A minibinder for a predicted HTH-domain DNA binding protein from Halobaculum

The binder covers a surface where one face of a helix lies beside a strand and an adjoining loop, with hydrophobic side chains flanked by charged ones. This surface belongs to the target, a predicted DNA binding protein from Halobaculum that contains a helix-turn-helix (HTH) domain. All structures here are computer predictions, and all outcomes are computed from their interfaces rather than measured.

Target sequence: MARARLNVTLPEDVWAGVVTRSHPDATLSVLSVLPTDRGGVALLALRGDDAPAIVRDIDTADGVEEVELQRAAEDVREAIVRVETTDPRLLLPLRDSRLPVEYPVEITDGTAGLTVAGSRDRLSTFATALETMGMSYTVEYVHDALDAEDLLTDGQRELLAAAIRAGYYDTPRETTLTELAEQQEIAKSTASERLHRAEGKVIKRFAEDTLDIDPGRSPLTPRRNG

Starting binder, 80 residues: SKRKKRFIDILELDNGKKFMLDINLEFSEENENKADVKVFIVLSEDKETFYTSVNEADFDSDDEAVEYIKEEVKEWLESR

Folding the sequences together gives this model.
Amino acid sequence: MARARLNVTLPEDVWAGVVTRSHPDATLSVLSVLPTDRGGVALLALRGDDAPAIVRDIDTADGVEEVELQRAAEDVREAIVRVETTDPRLLLPLRDSRLPVEYPVEITDGTAGLTVAGSRDRLSTFATALETMGMSYTVEYVHDALDAEDLLTDGQRELLAAAIRAGYYDTPRETTLTELAEQQEIAKSTASERLHRAEGKVIKRFAEDTLDIDPGRSPLTPRRNG
Amino acid sequence: SKRKKRFIDILELDNGKKFMLDINLEFSEENENKADVKVFIVLSEDKETFYTSVNEADFDSDDEAVEYIKEEVKEWLESR
């Protein structure tokens, strides 16, 4: 299981690409997409110096059936629009690869930033589908994710679960390390070492995957795969 | 599918407040120059709707008609 960030260049004939290239300082943030028989319905947040022009360009673009202007900021630089489209270009390869995408998907200057999670086989299938459709892409990073069972040993998992159930990680704590070790019939030093190792594995994984923190970055430490 | 026109523009009030307008014209089948005008005044949380009508023959261009409609909206907003 892996989580990848890709920058996908939209073809010249895709309305989201055309519009954002015409307004290179603008951002279209895709908040959601609902597939339909003829394409899709997207909810977009847009930001730009000339938001009305962006809306007009979307409304008249090839592949756009309807635009509903739902909200606009008081400075008229931001708006929320609902777009019915026959060409939700990226939706098809994502659906065919069964890859959930993290929203929002931001589009600027003809480039869509995608964060997707899946097996390496599904990510490879998606990348191939993009290439087949004539969409170039770059990979910003790929983070390998392991199941919890693969991350922790059985002993580490059992002790961590017991610690959670006993309220060891609550504030205020409902138990002490000494009491937990007695409950588990192990030495306190064994409980301490095993919890520290388990905690370290979980915290480092969370820091890398969610916070973009590299806990092992040095010349002699293997670099985190991007 | 019949004679419709849509314009999206900015209205600035005398106090400096700005609004995005979604101006929709629907022309009569019976009188091809007459249009019912629905203007959505788009806000951060809601929309207000202003209704008027125009006769396209009164204007030399779409730009002139849009500026006329914007002035009607402005007067309505500032009078309340």

Each mutation is made in the binder and judged against the working design, the highest-ranked variant up to that point.

1. Does M20H rate as positive, negative or null for predicted affinity? Strongly negative. Binder Met20, on the second strand, rests against target Ala51, Pro52, Leu69, Ala72 and Val76. With histidine there, the binder cannot be placed reliably, which suggests that a rigid, polar ring suits this hydrophobic patch poorly.

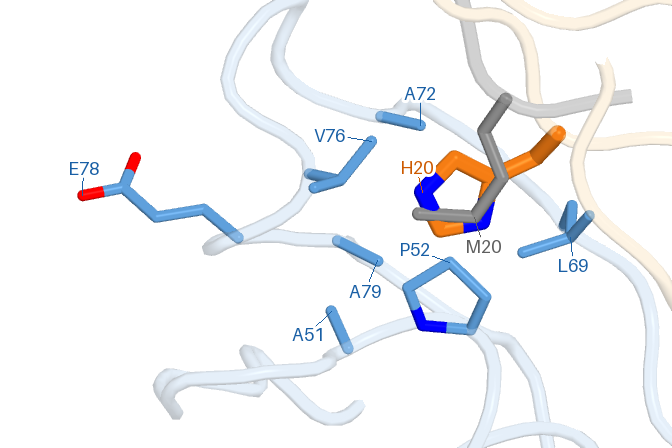
M20H is shown near target Ala51, Pro52, Leu69, Ala72 and Val76, with the old side chain gray, the new one orange and the target's residues blue. Only one of the repeated predictions is pictured each time, with dashes for its possible hydrogen bonds; the description keeps to bonds found in a majority of the models.

2. How does predicted binding shift, if at all, with S44A? It doesn't shift appreciably, and the working design keeps serine. Binder Ser44 sits in a loop and shares a backbone hydrogen bond with target Ala72. Alanine preserves that bond, so the hydroxyl seems to contribute little.

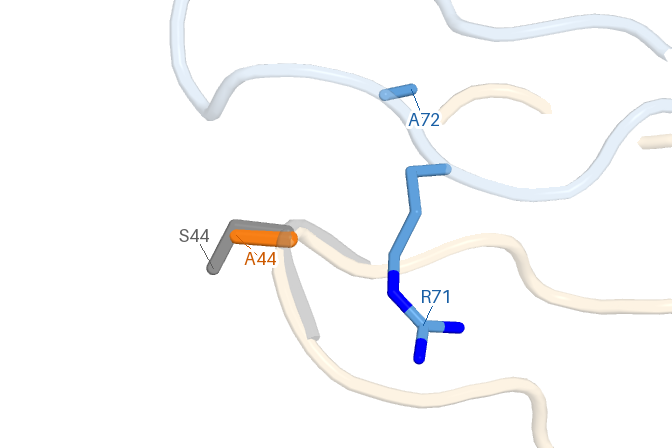
S44A is shown with target Arg71 and Ala72.

3. Is the I8F variant predicted to be a stronger or weaker binder than the working design? Much stronger, and it becomes the working design. Binder Ile8, on the first strand, lies against Pro52, Val55 and Arg56 of the target helix. Phenylalanine loses a backbone hydrogen bond to Arg56, but keeps the packing and extends it to target Asp59. Its broad ring probably covers the helix face more fully.

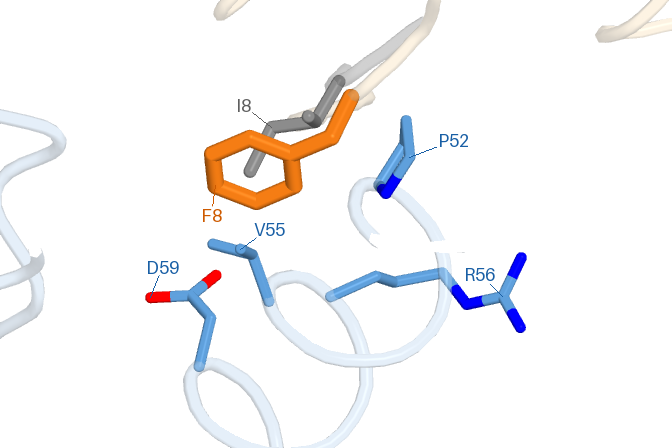
I8F is shown with target Pro52, Val55, Arg56 and Asp59.

4. How would binding shift if the binder took on S44Y? It would be expected to weaken. Binder Tyr44 retains the backbone hydrogen bond with target Ala72, so the contacts do not explain the loss. Since alanine is tolerated, a bulky aromatic ring may simply be awkward in this loop.

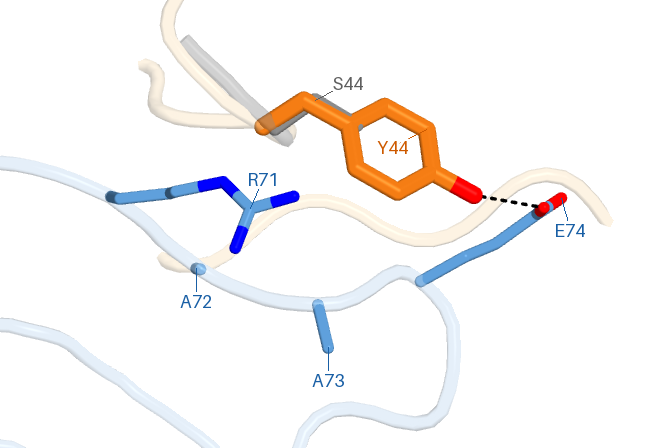
S44Y is shown with target Arg71, Ala72, Ala73 and Glu74.

5. Is M20Y positive, negative or null for computed affinity? Negative, by a wide margin. In the working design, Met20 nestles among target Pro52, Leu69, Ala72 and Ala79, whereas tyrosine yields no dependable model of the complex. Like histidine, it brings a stiff ring and a polar group where a flexible, nonpolar chain seems to fit.

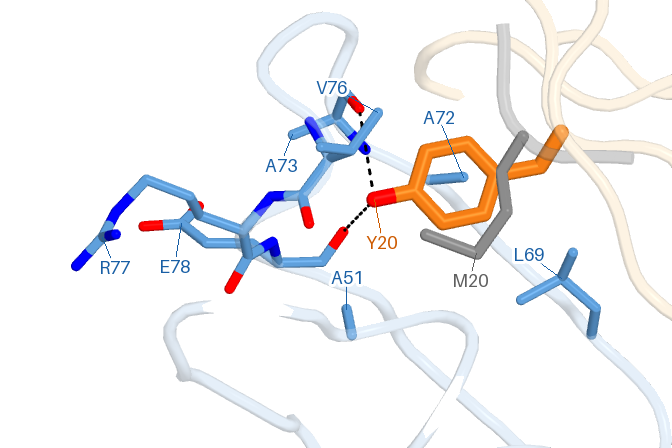
M20Y is shown with target Ala51, Leu69, Ala72 and Val76.

6. Which way, if any, does modelled binding move with K18L? Sharply downward. Binder Lys18, on the second strand, leans on target Val76, and with leucine the binder's placement becomes uncertain. Lysine may suit this spot because its long hydrocarbon stem can meet the valine while its charged tip stays in water.

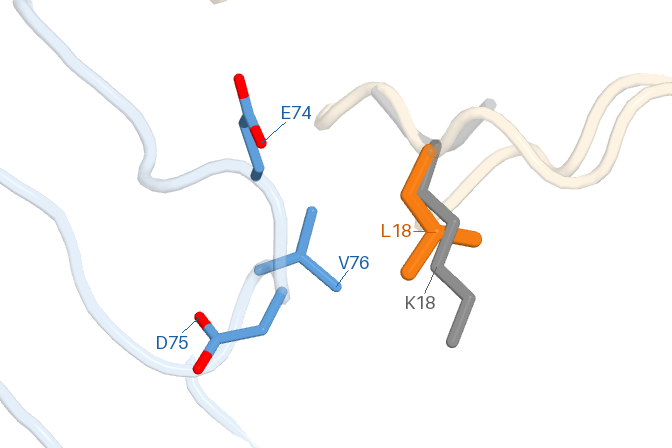
K18L, laid onto the earlier design's pose, is shown with target Glu74, Asp75 and Val76.

7. Is the F8Q variant stronger or weaker than the working design? Far weaker, as predicted. Binder Phe8 covers target Pro52, Val55, Arg56 and Asp59, while glutamine gives no trustworthy bound arrangement. Although this helix face includes charged residues, it apparently rewards nonpolar packing more than an amide's capacity for hydrogen bonds.

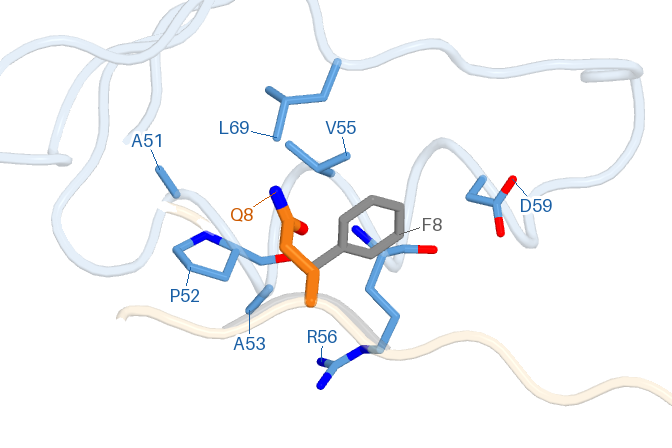
F8Q, laid onto the earlier design's pose, is shown with target Pro52, Val55, Arg56 and Asp59.

8. How does V42D rate for predicted affinity: positive, negative or null? Heavily negative. Binder Val42, on the third strand, sits against target Leu69 and Arg71. With aspartate, the complex is no longer modelled with confidence. Pressing a charge against the leucine probably costs more than any pairing with the arginine could repay.

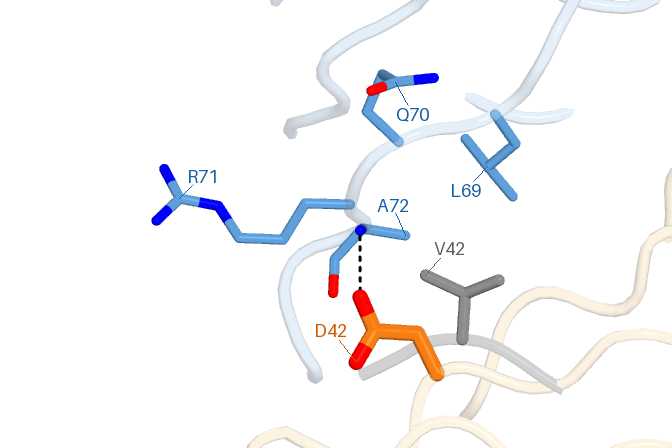
V42D is shown with target Leu69, Gln70, Arg71 and Ala72.

9. How does computed binding shift, if at all, with K47H? It shifts downward. Binder Lys47, on the fourth strand, forms a salt bridge with target Glu68 and a hydrogen bond to the backbone of target Leu69. Histidine keeps that hydrogen bond and both packs against target Gln70 and bonds to its backbone, but the salt bridge disappears. Elsewhere, binder Met20 gains contact with target Ala51, and binder Arg6 stops packing against target Asp59. The lost charge pair may matter more than the new contacts.

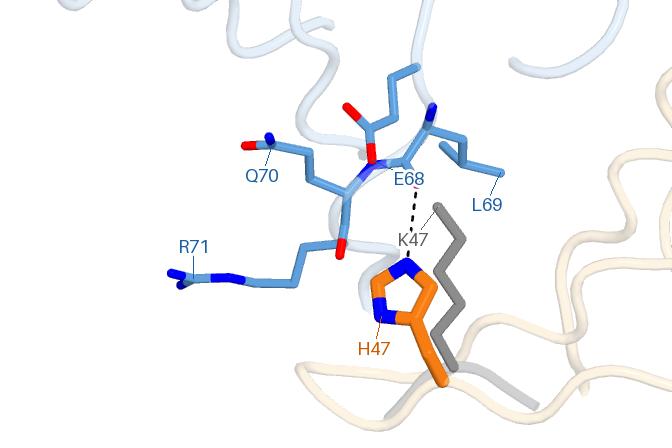
K47H is shown with target Glu68, Leu69, Gln70 and Arg71.

10. Is the K17E variant expected to bind more strongly or more weakly than the working design? More weakly. Neither lysine nor glutamate at this position on the binder's second strand touches the target consistently, so the contacts offer no explanation. Added negative charge could be unfavorable near an acidic target.

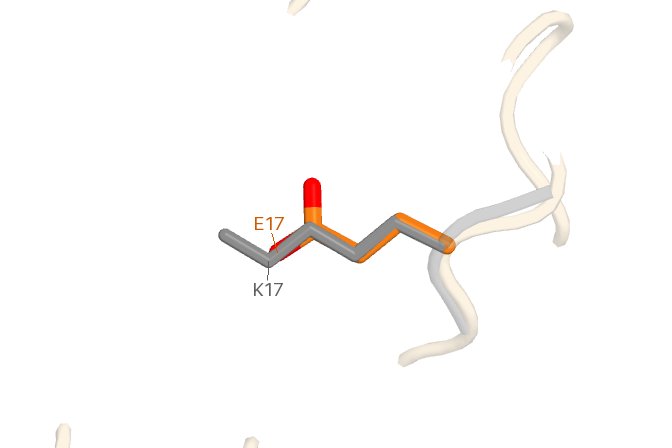
K17E is shown with no target residue close enough to be drawn.

11. What would happen to binding if the binder took on M20V? It is predicted to weaken greatly. Binder Met20 reaches target Pro52, Leu69, Ala72 and Ala79, but the valine variant has no reliable placement. Hydrophobicity alone appears insufficient, as a short, branched side chain probably cannot span the patch.

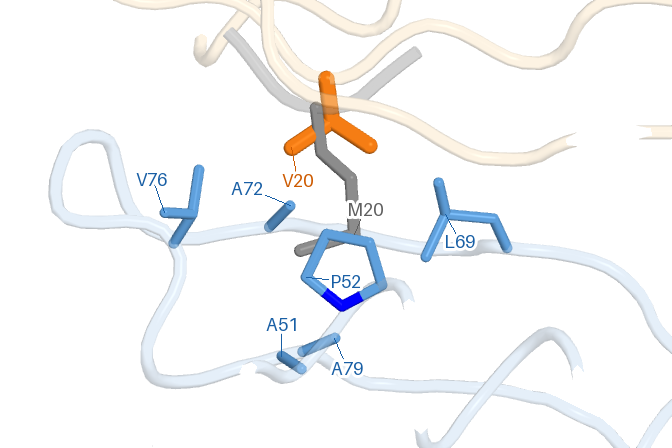
M20V is shown with target Pro52, Leu69, Ala72 and Ala79.

12. Does D9A count as positive, negative or null for modelled affinity? Strongly negative. Binder Asp9, on the first strand, only grazes target Pro52, yet alanine leaves the bound structure in doubt. So faint a contact does not account for the drop, and the aspartate may instead support the binder's own structure.

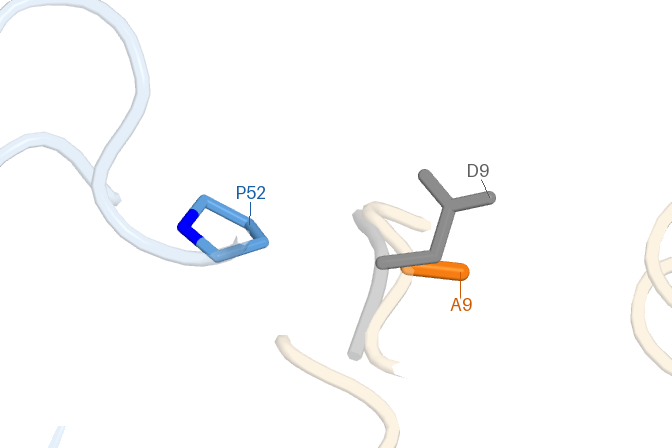
D9A, laid onto the earlier design's pose, is shown with target Pro52.

13. How does predicted binding change, if at all, with K18W? It falls steeply. Binder Lys18 contacts target Val76, whereas tryptophan produces no convincing complex. Hydrophobic replacements of quite different sizes both fare badly, which points to a role for lysine's flexibility or its charge, perhaps because the target loop also carries Glu74 and Asp75.

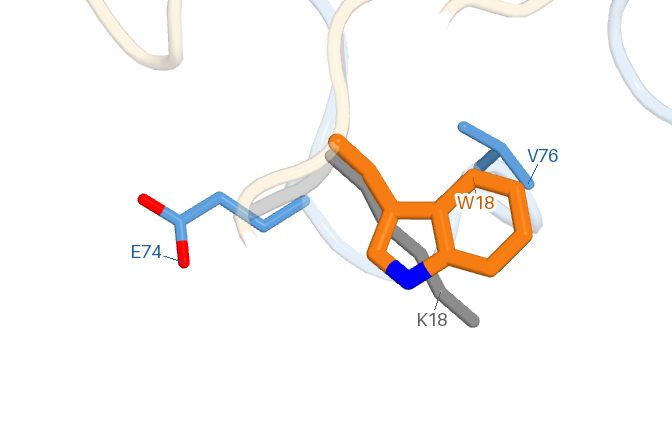
K18W is shown with target Glu74 and Val76.

14. Is the S44P variant a stronger or weaker binder than the working design? Stronger in the prediction, and the mutation is carried forward with I8F. Proline gives up binder Ser44's backbone hydrogen bond with target Ala72 and lightly brushes target Arg71 through Glu74. Meanwhile, binder Leu43 gains a backbone hydrogen bond with target Ala72, binder Val42 meets that same alanine, and binder Phe8 reaches target Leu69. Binder Arg6, Leu43 and Glu45 lose packing against target Asp59, Glu74 and Arg71, respectively. Unlike alanine or tyrosine, proline tightly restricts the backbone, which may hold its neighbors in a favorable shape.

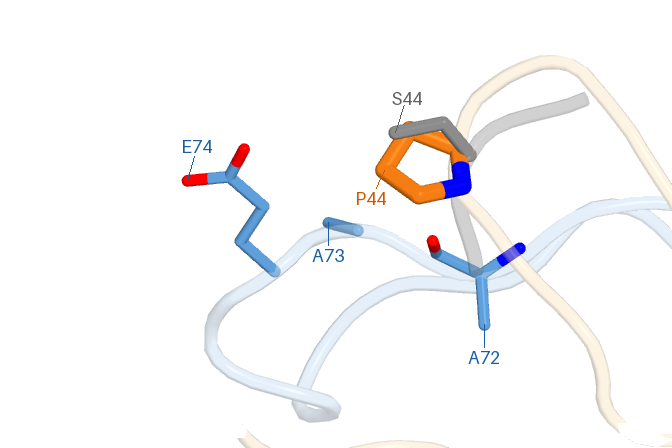
S44P is shown with target Ala72, Ala73 and Glu74.

15. How would binding shift if the binder took on L43S? It would be expected to strengthen, so this mutation joins the working design. In the binder's loop, Ser43 keeps leucine's backbone hydrogen bond with target Ala72. Binder Pro44 now settles against target Ala72 and Ala73, and binder Arg6 regains its packing with target Asp59, although binder Phe8 leaves target Leu69. A small, polar side chain plausibly lets the loop sit closer.

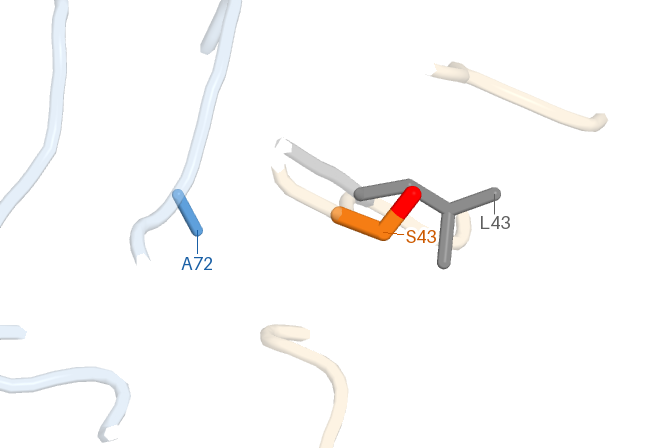
L43S is shown with target Ala72.

16. Is D22E positive, negative or null for predicted affinity? Very negative. Binder Asp22, on the second strand, just skims target Leu69, and glutamate skims target Glu68 as well. Binder Met20 gains packing with target Ala79, while binder Arg6 loses it with target Asp59. The longer side chain may bring like charges too close, though such light contacts leave the cause uncertain.

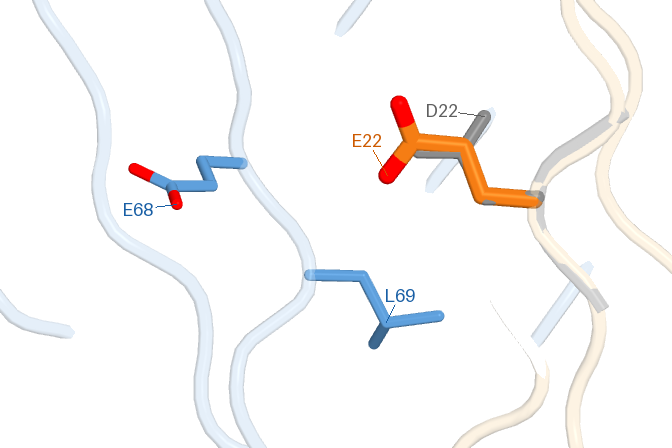
D22E is shown with target Glu68 and Leu69.

The best design in the series carries I8F+S44P+L43S. It ranks far above the start, and its interface is predicted with confidence.

Final sequence: SKRKKRFFDILELDNGKKFMLDINLEFSEENENKADVKVFIVSPEDKETFYTSVNEADFDSDDEAVEYIKEEVKEWLESR

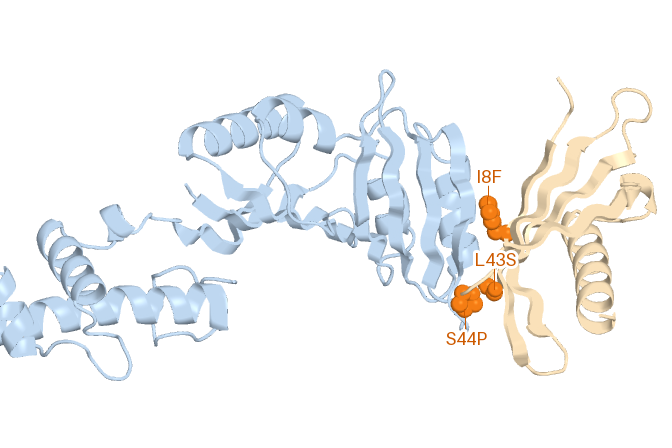
The whole final complex is shown with the target pale blue, the binder pale orange and the side chains of I8F+S44P+L43S as orange spheres.

Against this target, the predictions favor a hydrophobic center on the binder: an aromatic ring at position 8 over the target helix, a long, flexible methionine at 20 among target Pro52, Leu69, Ala72 and Val76, and a nonpolar residue such as valine at 42 against the target strand. Binder Ile10 also meets target Pro52 and Val76, though no design tests it. In the binder's loop, they favor a small serine at 43, bonded through its backbone to target Ala72, followed by proline at 44.

Around this center, the predictions favor positive charge, with binder Lys47 paired with target Glu68 and binder Lys18 beside target Val76. Binder Arg6, also untested, pairs with target Asp59. On the binder, they disfavor polar rings or a short branched chain at 20, glutamine at 8, aspartate at 42, tyrosine at 44, histidine at 47 and hydrophobic replacements at 18. They also favor keeping binder Asp9, Lys17 and Asp22, even though these make little or no contact with the target.